# Substitutions in a minibinder against Schistosoma regulator of microtubule dynamics protein 1

The target is regulator of microtubule dynamics protein 1 from Schistosoma.

Target sequence: MNAAKKAMEKNPNHANSLTWYGILWDEHNNLKGFLERFKNISELYDIWIRSEKADPNNFITESSLGIWYFIMTDVYRTKPELFKGTKYTGSEFSYESALKHMLKCEELAPMRSVITLAYLAKCYARLGQKDKAKEYGLKVLNYPAHHVEADEAKEEVKELLQTSK

Starting binder sequence: MSEEELIRRIERFGREVKKKADRVLRAIEKADGGSDEDEEEASRLFQEFLYWFLKNFAQLLLAQ

Co-folded model of the target and the binder:
Amino acid sequence: MNAAKKAMEKNPNHANSLTWYGILWDEHNNLKGFLERFKNISELYDIWIRSEKADPNNFITESSLGIWYFIMTDVYRTKPELFKGTKYTGSEFSYESALKHMLKCEELAPMRSVITLAYLAKCYARLGQKDKAKEYGLKVLNYPAHHVEADEAKEEVKELLQTSK
Amino acid sequence: MSEEELIRRIERFGREVKKKADRVLRAIEKADGGSDEDEEEASRLFQEFLYWFLKNFAQLLLAQ
């Protein structure tokens, strides 16, 4: 907590989101506690919205929003009842919103993140834009990083492109 | 999936969140007063943590 507060003075969107994760994850992780944390997931979104308003050209903020929209749209389309009792009505969730933020992220930091490129491919695939999905998928597969998270993104993209033929 | 297996997965996820969040915090602290490479590393680790966190959080939500 104290380290997160100090980091917040230097990088507030990073520190605020890590503080939120730290508050939510203690030693008492059970099913009831997990569902309560989901009801508070909007705190993360609010942090990133405030950060975007304060600095509209921060690629980490746009990445955070893009990934949030993508994942929450998947969840909403699968089990919309999970959002009962939250502030969300469902009209907020679209793959177009995820794509918008991921495109801005790539514009701000071109070819700097294999995760950004992977989410562009995933967004275009969800939207039925096969040529664009293949374009960004190839950028992911050819990306010159070889760490665990990059390898995972490449495997997801390989699967994505096989099903999009 | 059994309720017992889901609880074990939630507990494992919680331990990994703590471990990965600590790694990102250390990278952010190093980037403060560090090089452009240190800032790039912190940004990469943060984005990768966010991807991992939201993906796995969603998988657990949908497993109920």

Binding has not been measured, and every structure and outcome described here is a computed prediction.

## Trial 1: alanine 58 to leucine

Ala58, in the binder's second helix, only grazes the target's Ile71 and Val75. If the substitution to leucine goes ahead, the template (the best design so far, here the starting one) is predicted to remain the better binder.

Leucine rests against both target residues, yet the added contact brings no benefit. The contacts do not explain the loss, and alanine stays.

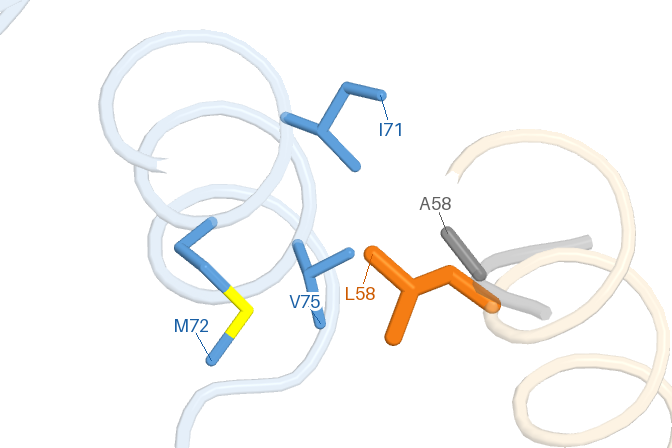
Binder alanine 58 to leucine beside target Ile71, Met72 and Val75, with the old side chain gray, the new one orange and target residues blue. Here and below, any dashes link polar atoms that lie close in one sampled model; the text counts only contacts that most of the models share.

## Trial 2: phenylalanine 53 to valine

Phe53, also in the binder's second helix, lies against the target's Trp20. With valine here, the binder is predicted to bind about as before, and the template is kept.

Valine still reaches target Trp20, which suggests that a smaller hydrophobic group can stand in for the aromatic ring.

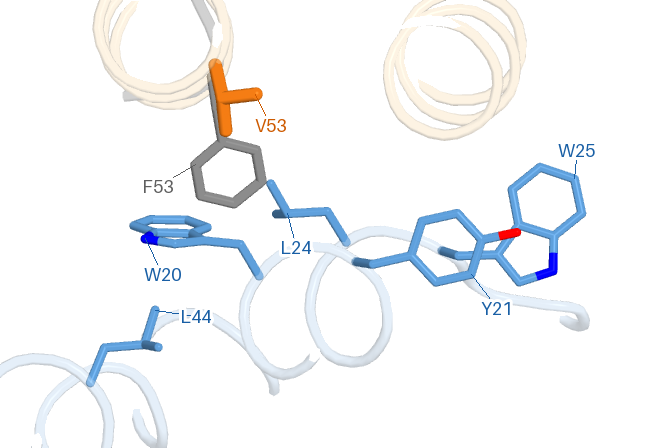
Binder phenylalanine 53 to valine, with target Trp20, Tyr21 and Trp25.

## Trial 3: glutamine 47 to serine

The binder's Gln47, in the second helix, hydrogen-bonds to target Ser63, Ser113 and Thr116 and touches Ile115. If the binder takes on serine, its engagement is expected to be impaired, so glutamine stays.

Serine makes no stable contact with the target. Although polar, it is probably too short to reach the partners that glutamine's amide links together.

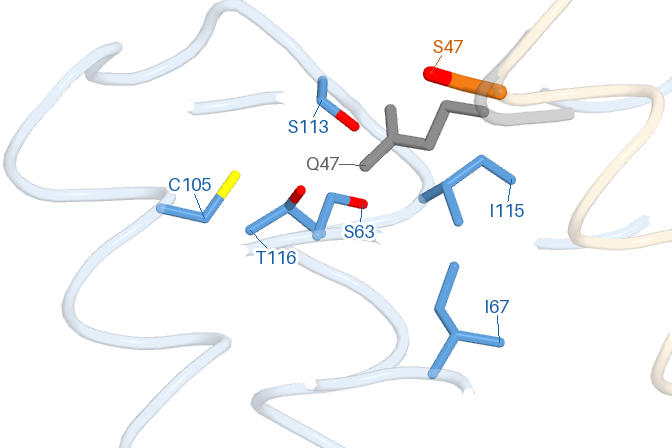
Binder glutamine 47 to serine, with target Ser63, Ser113, Ile115 and Thr116.

## Trial 4: phenylalanine 57 to tyrosine

Farther along that helix, binder Phe57 sits against target Phe34, Phe38 and Ile41. If tyrosine replaces it, the template is predicted to be the better binder, and so is retained.

Tyrosine keeps those neighbors and adds a hydrogen bond to the backbone of target Phe38, while binder Asp32 loses its salt bridge to target Lys10. The new bond may not repay the cost of stripping water from a hydroxyl in this hydrophobic patch.

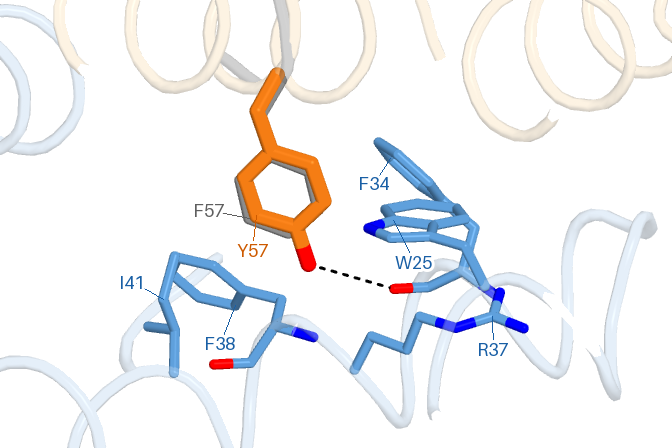
Binder phenylalanine 57 to tyrosine, with target Phe34, Phe38 and Ile41.

## Trial 5: phenylalanine 57 to aspartate

The same binder ring, lying on target Phe34, Phe38 and Ile41, now gives way to aspartate. The binder is predicted to bind far less readily, and phenylalanine stays.

No reliable bound arrangement emerges. Aspartate removes the ring and brings a charge toward nonpolar side chains, so both substitutions here suggest that the patch disfavors polar groups.

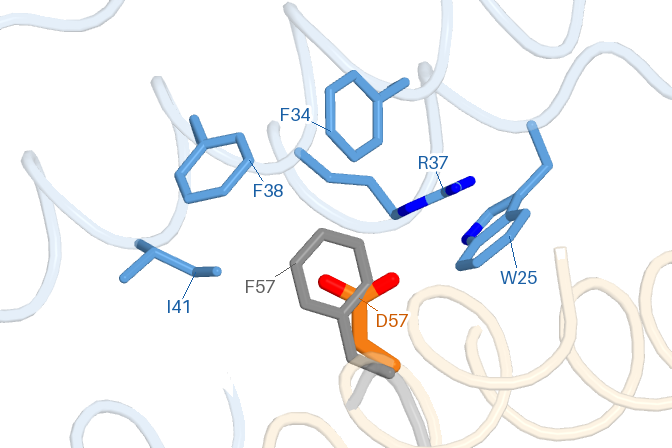
Binder phenylalanine 57 to aspartate, with target Phe34, Arg37, Phe38 and Ile41.

## Trial 6: glutamate 48 to glutamine

Glu48, in the binder's second helix, hydrogen-bonds to target His147 and touches target Ile115 and the similarly charged Glu149. If the binder takes on glutamine, its predicted engagement is roughly preserved, and the template stands.

Glutamine keeps these contacts and removes the pairing of like charges, although binder Asp32 loses its salt bridge. Any repulsion may be mild, or its relief may be offset elsewhere.

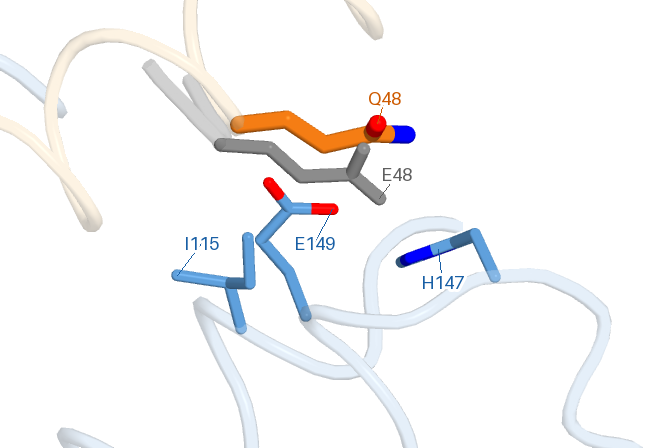
Binder glutamate 48 to glutamine, with target Ile115, His147 and Glu149.

## Trial 7: lysine 55 to valine

Lys55, in the binder's second helix, forms a salt bridge with target Glu156. If the substitution to valine goes ahead, the template is predicted to be by far the better binder, so lysine stays.

The variant cannot be placed on the target with confidence. Short, uncharged valine cannot form the salt bridge, and its branching near the backbone may also weaken the helix.

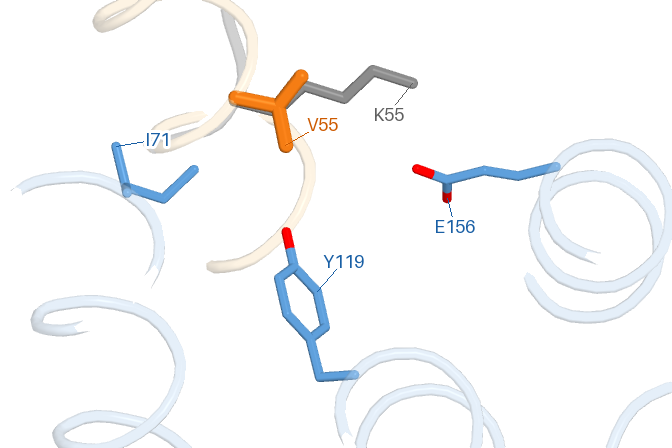
Binder lysine 55 to valine, with target Ile71, Tyr119 and Glu156.

## Trial 8: leucine 60 to tyrosine

Near the end of the second helix, binder Leu60 leans on target Phe34. Carrying tyrosine instead, the binder is predicted to bind less readily, and the substitution is dropped.

Tyrosine finds no lasting partner, and binder Phe57 loses contact with target Phe34 and Phe38. The larger side chain appears to unsettle the neighboring hydrophobic cluster.

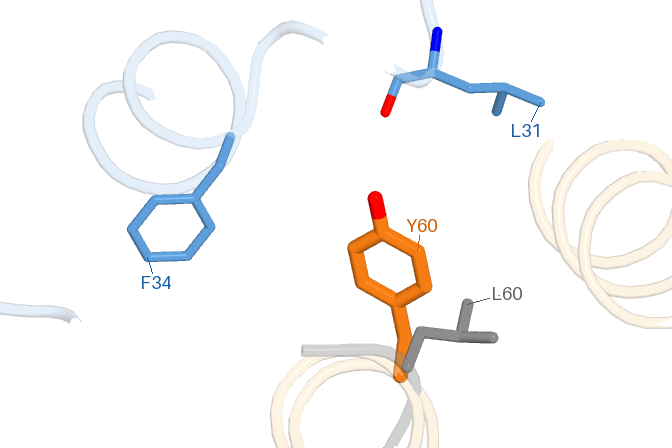
Binder leucine 60 to tyrosine, with target Leu31 and Phe34.

## Trial 9: phenylalanine 13 to threonine

Phe13, in the binder's first helix, just brushes target Phe34. If the binder takes on threonine, its engagement is expected to suffer, so phenylalanine remains.

Threonine touches target Trp25, and the contacts offer no clear reason for the decline. One possibility is that the ring helps hold the binder's own helices together.

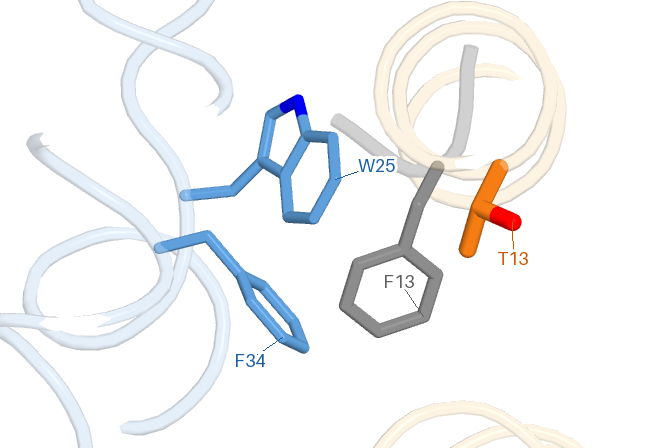
Binder phenylalanine 13 to threonine, with target Trp25 and Phe34.

## Trial 10: leucine 61 to phenylalanine

Leu61, late in the binder's second helix, nestles against target Phe34 and Phe38. If phenylalanine goes in, the template is predicted to bind better than the variant, and it is kept.

The ring retains both contacts and reaches target Leu35 and Leu82, with a backbone hydrogen bond to target Lys79. Elsewhere, binder Gln47 loses its packing against target Ser63. Accommodating the extra bulk may compromise the fit along the helix.

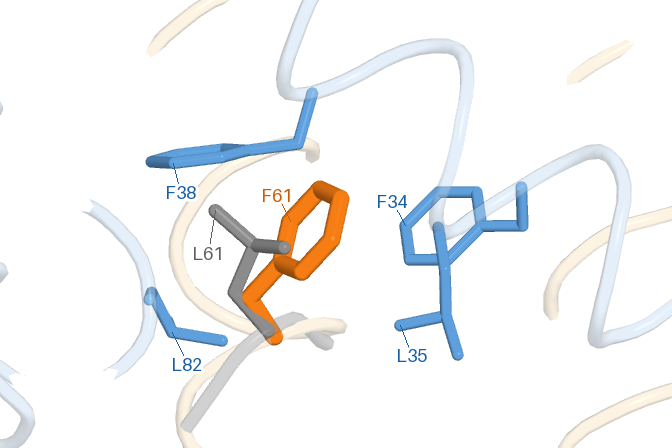
Binder leucine 61 to phenylalanine, with target Phe34, Leu35, Phe38 and Leu82.

## Trial 11: leucine 62 to asparagine

The adjacent binder residue, Leu62, contacts target Val75, Thr78 and Lys79. With asparagine in its place, the binder is predicted to bind much less readily, so leucine stays.

The prediction yields no dependable placement. Threonine and lysine both offer nonpolar carbon surface, and asparagine's amide is probably a poor match for the patch they form with valine.

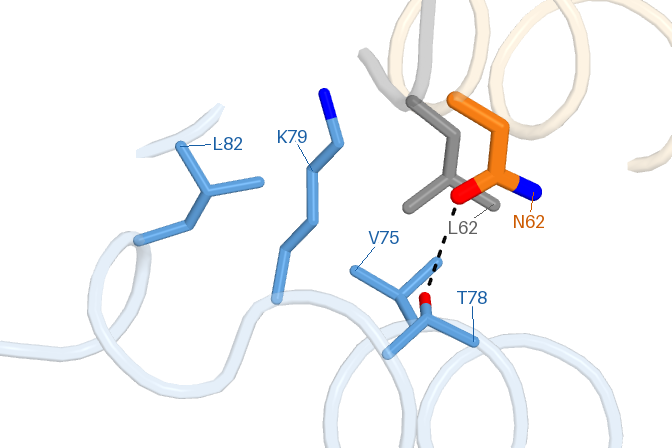
Binder leucine 62 to asparagine, with target Val75, Thr78 and Lys79.

## Trial 12: leucine 25 to glutamine

Leu25, in the binder's first helix, touches target Leu18. If the binder takes on glutamine, its engagement is predicted to be enhanced, and this variant becomes the template.

Glutamine lies against target Ile23. Binder Phe13 settles onto target Phe34, and binder Val17 and Ala21 meet target Gly22, while binder Asp32 stops packing against target Lys10. Since glutamine adds no hydrogen bond to the target, the benefit may come from a reseating of the first helix.

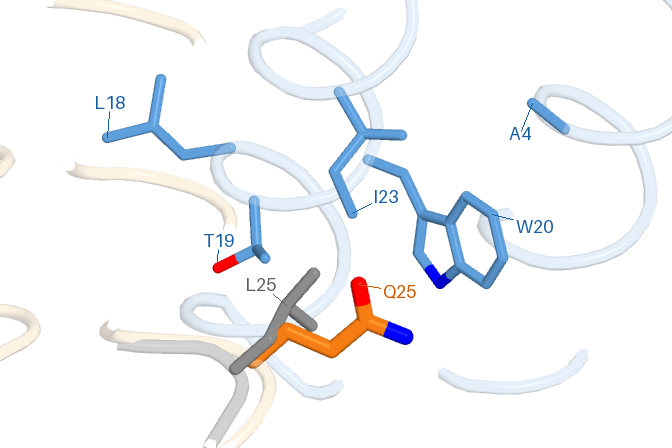
Binder leucine 25 to glutamine, with target Leu18, Trp20 and Ile23.

## Trial 13: leucine 61 to serine

In the new template, binder Leu61 still rests on target Phe34 and Phe38. If the substitution to serine goes ahead, the template is predicted to be much the better binder, so leucine is retained.

Serine only skims target Phe34, Lys79 and Leu82, and the first helix loses contacts too. Taken with the phenylalanine result, this suggests a site that needs a hydrophobic side chain of about leucine's size.

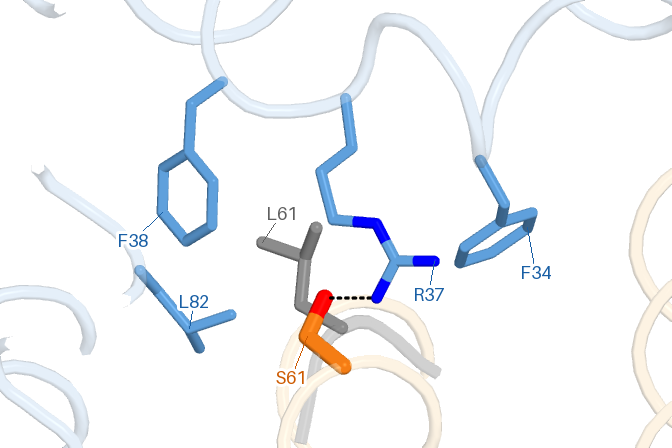
Binder leucine 61 to serine, with target Phe34, Phe38 and Leu82.

## Trial 14: lysine 55 to glutamate

Binder Lys55 now forms salt bridges with target Glu152 and Glu156. With its charge reversed by glutamate, the binder is predicted to bind far less readily, and lysine stays.

The binder shifts on the target. Glutamate hydrogen-bonds to target Tyr119 and pairs with target Lys122, but sits near the negative Glu156, and binder Lys20 loses its salt bridge to target Glu149. As with valine, the likely problem is the missing positive charge, here compounded by repulsion.

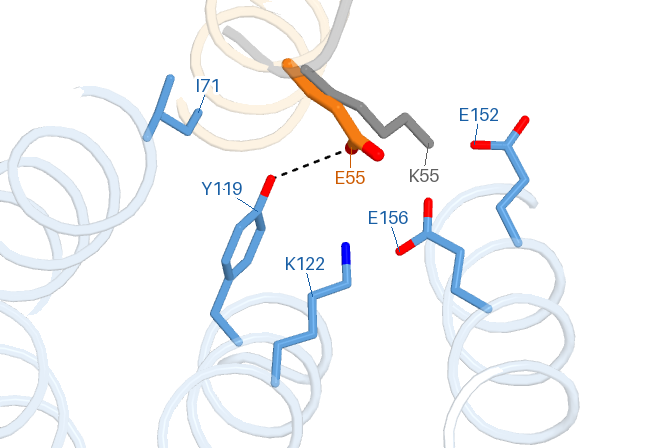
Binder lysine 55 to glutamate, with target Tyr119, Lys122, Glu152 and Glu156.

## Trial 15: phenylalanine 46 to tyrosine

Phe46, in the binder's second helix, lies against target Ala15, Leu18 and Ile60 in this template. If the binder takes on tyrosine, its engagement is expected to improve, and the substitution joins Gln25 in the template.

The ring still touches target Leu18 and Ile60, and tyrosine adds hydrogen bonds to target Ser64 and the backbone of Ala15. These partners probably compensate for burying the hydroxyl better than the surroundings of binder position 57 do.

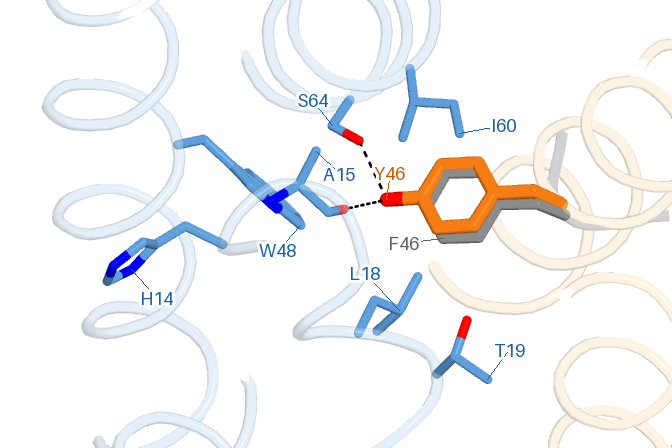
Binder phenylalanine 46 to tyrosine, with target Ala15, Leu18, Ile60 and Ser64.

## Trial 16: leucine 50 to valine

One helical turn from Tyr46, binder Leu50 contacts target Leu18, Trp48, Ser64 and Ile67. If valine replaces it, the template is predicted to be outperformed as a binder, so valine is carried forward.

Valine keeps all these partners except Leu18. Binder Tyr46 gains a hydrogen bond to target Trp48, and binder Leu54 now touches that same tryptophan, while some first-helix contacts disappear. The shorter side chain may let its neighbors draw closer to Trp48.

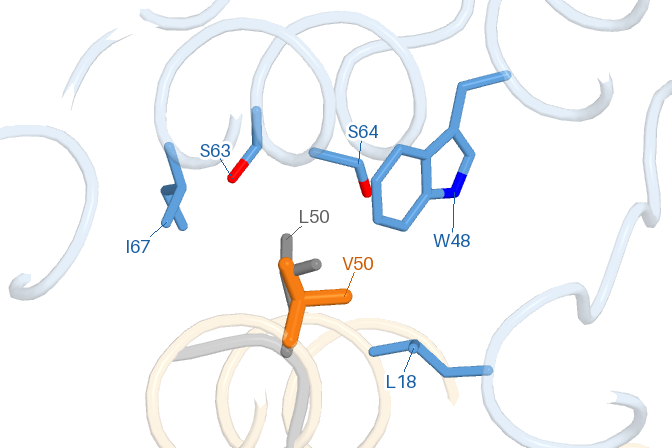
Binder leucine 50 to valine, with target Leu18, Trp48, Ser64 and Ile67.

## The final design

The best design combines leucine 25 to glutamine, phenylalanine 46 to tyrosine and leucine 50 to valine. It is predicted to bind far better than the starting design, and its interface is modelled with confidence.

Final binder sequence: MSEEELIRRIERFGREVKKKADRVQRAIEKADGGSDEDEEEASRLYQEFVYWFLKNFAQLLLAQ

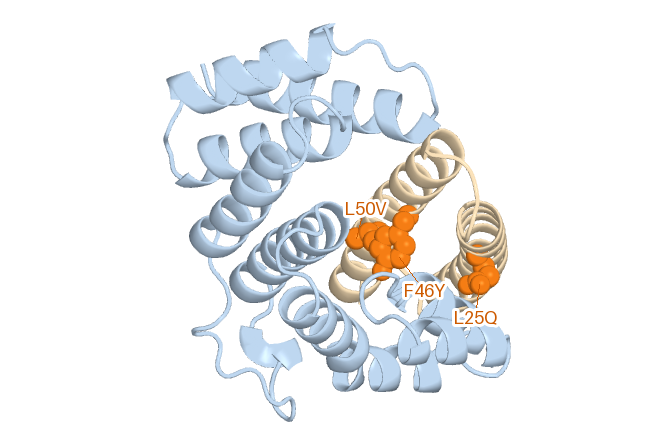
The whole final complex, with the target pale blue, the binder pale orange and the side chains that differ from the start as orange spheres.

## What this target wants from a binder

The predictions favor an interface carried mainly by the binder's second helix. Its far end needs hydrophobic side chains: binder Phe57, Leu60 and Leu61 on the patch around target Phe34 and Phe38, and binder Leu62 against target Val75, Thr78 and Lys79. Small polar replacements at 57, 61 and 62 are especially costly, and the bulkier residues tried at 58, 60 and 61 are also disfavored, even where they add contacts.

Polar positions appear to need reach and matching charge. The predictions favor glutamine over the shorter serine at binder position 47, facing target Ser63, Ser113 and Thr116. They favor lysine at binder position 55, opposite target Glu152 and Glu156, where removing or reversing the charge is best avoided.

Near target Trp48, the favored binder pairing is a hydrogen-bonding aromatic, Tyr46, with a compact hydrophobic residue, Val50. On the binder's first helix, glutamine is preferred to leucine at 25, and phenylalanine to threonine at 13. Binder positions 48 and 53 allow some freedom, accepting glutamine and valine, respectively, with little predicted change.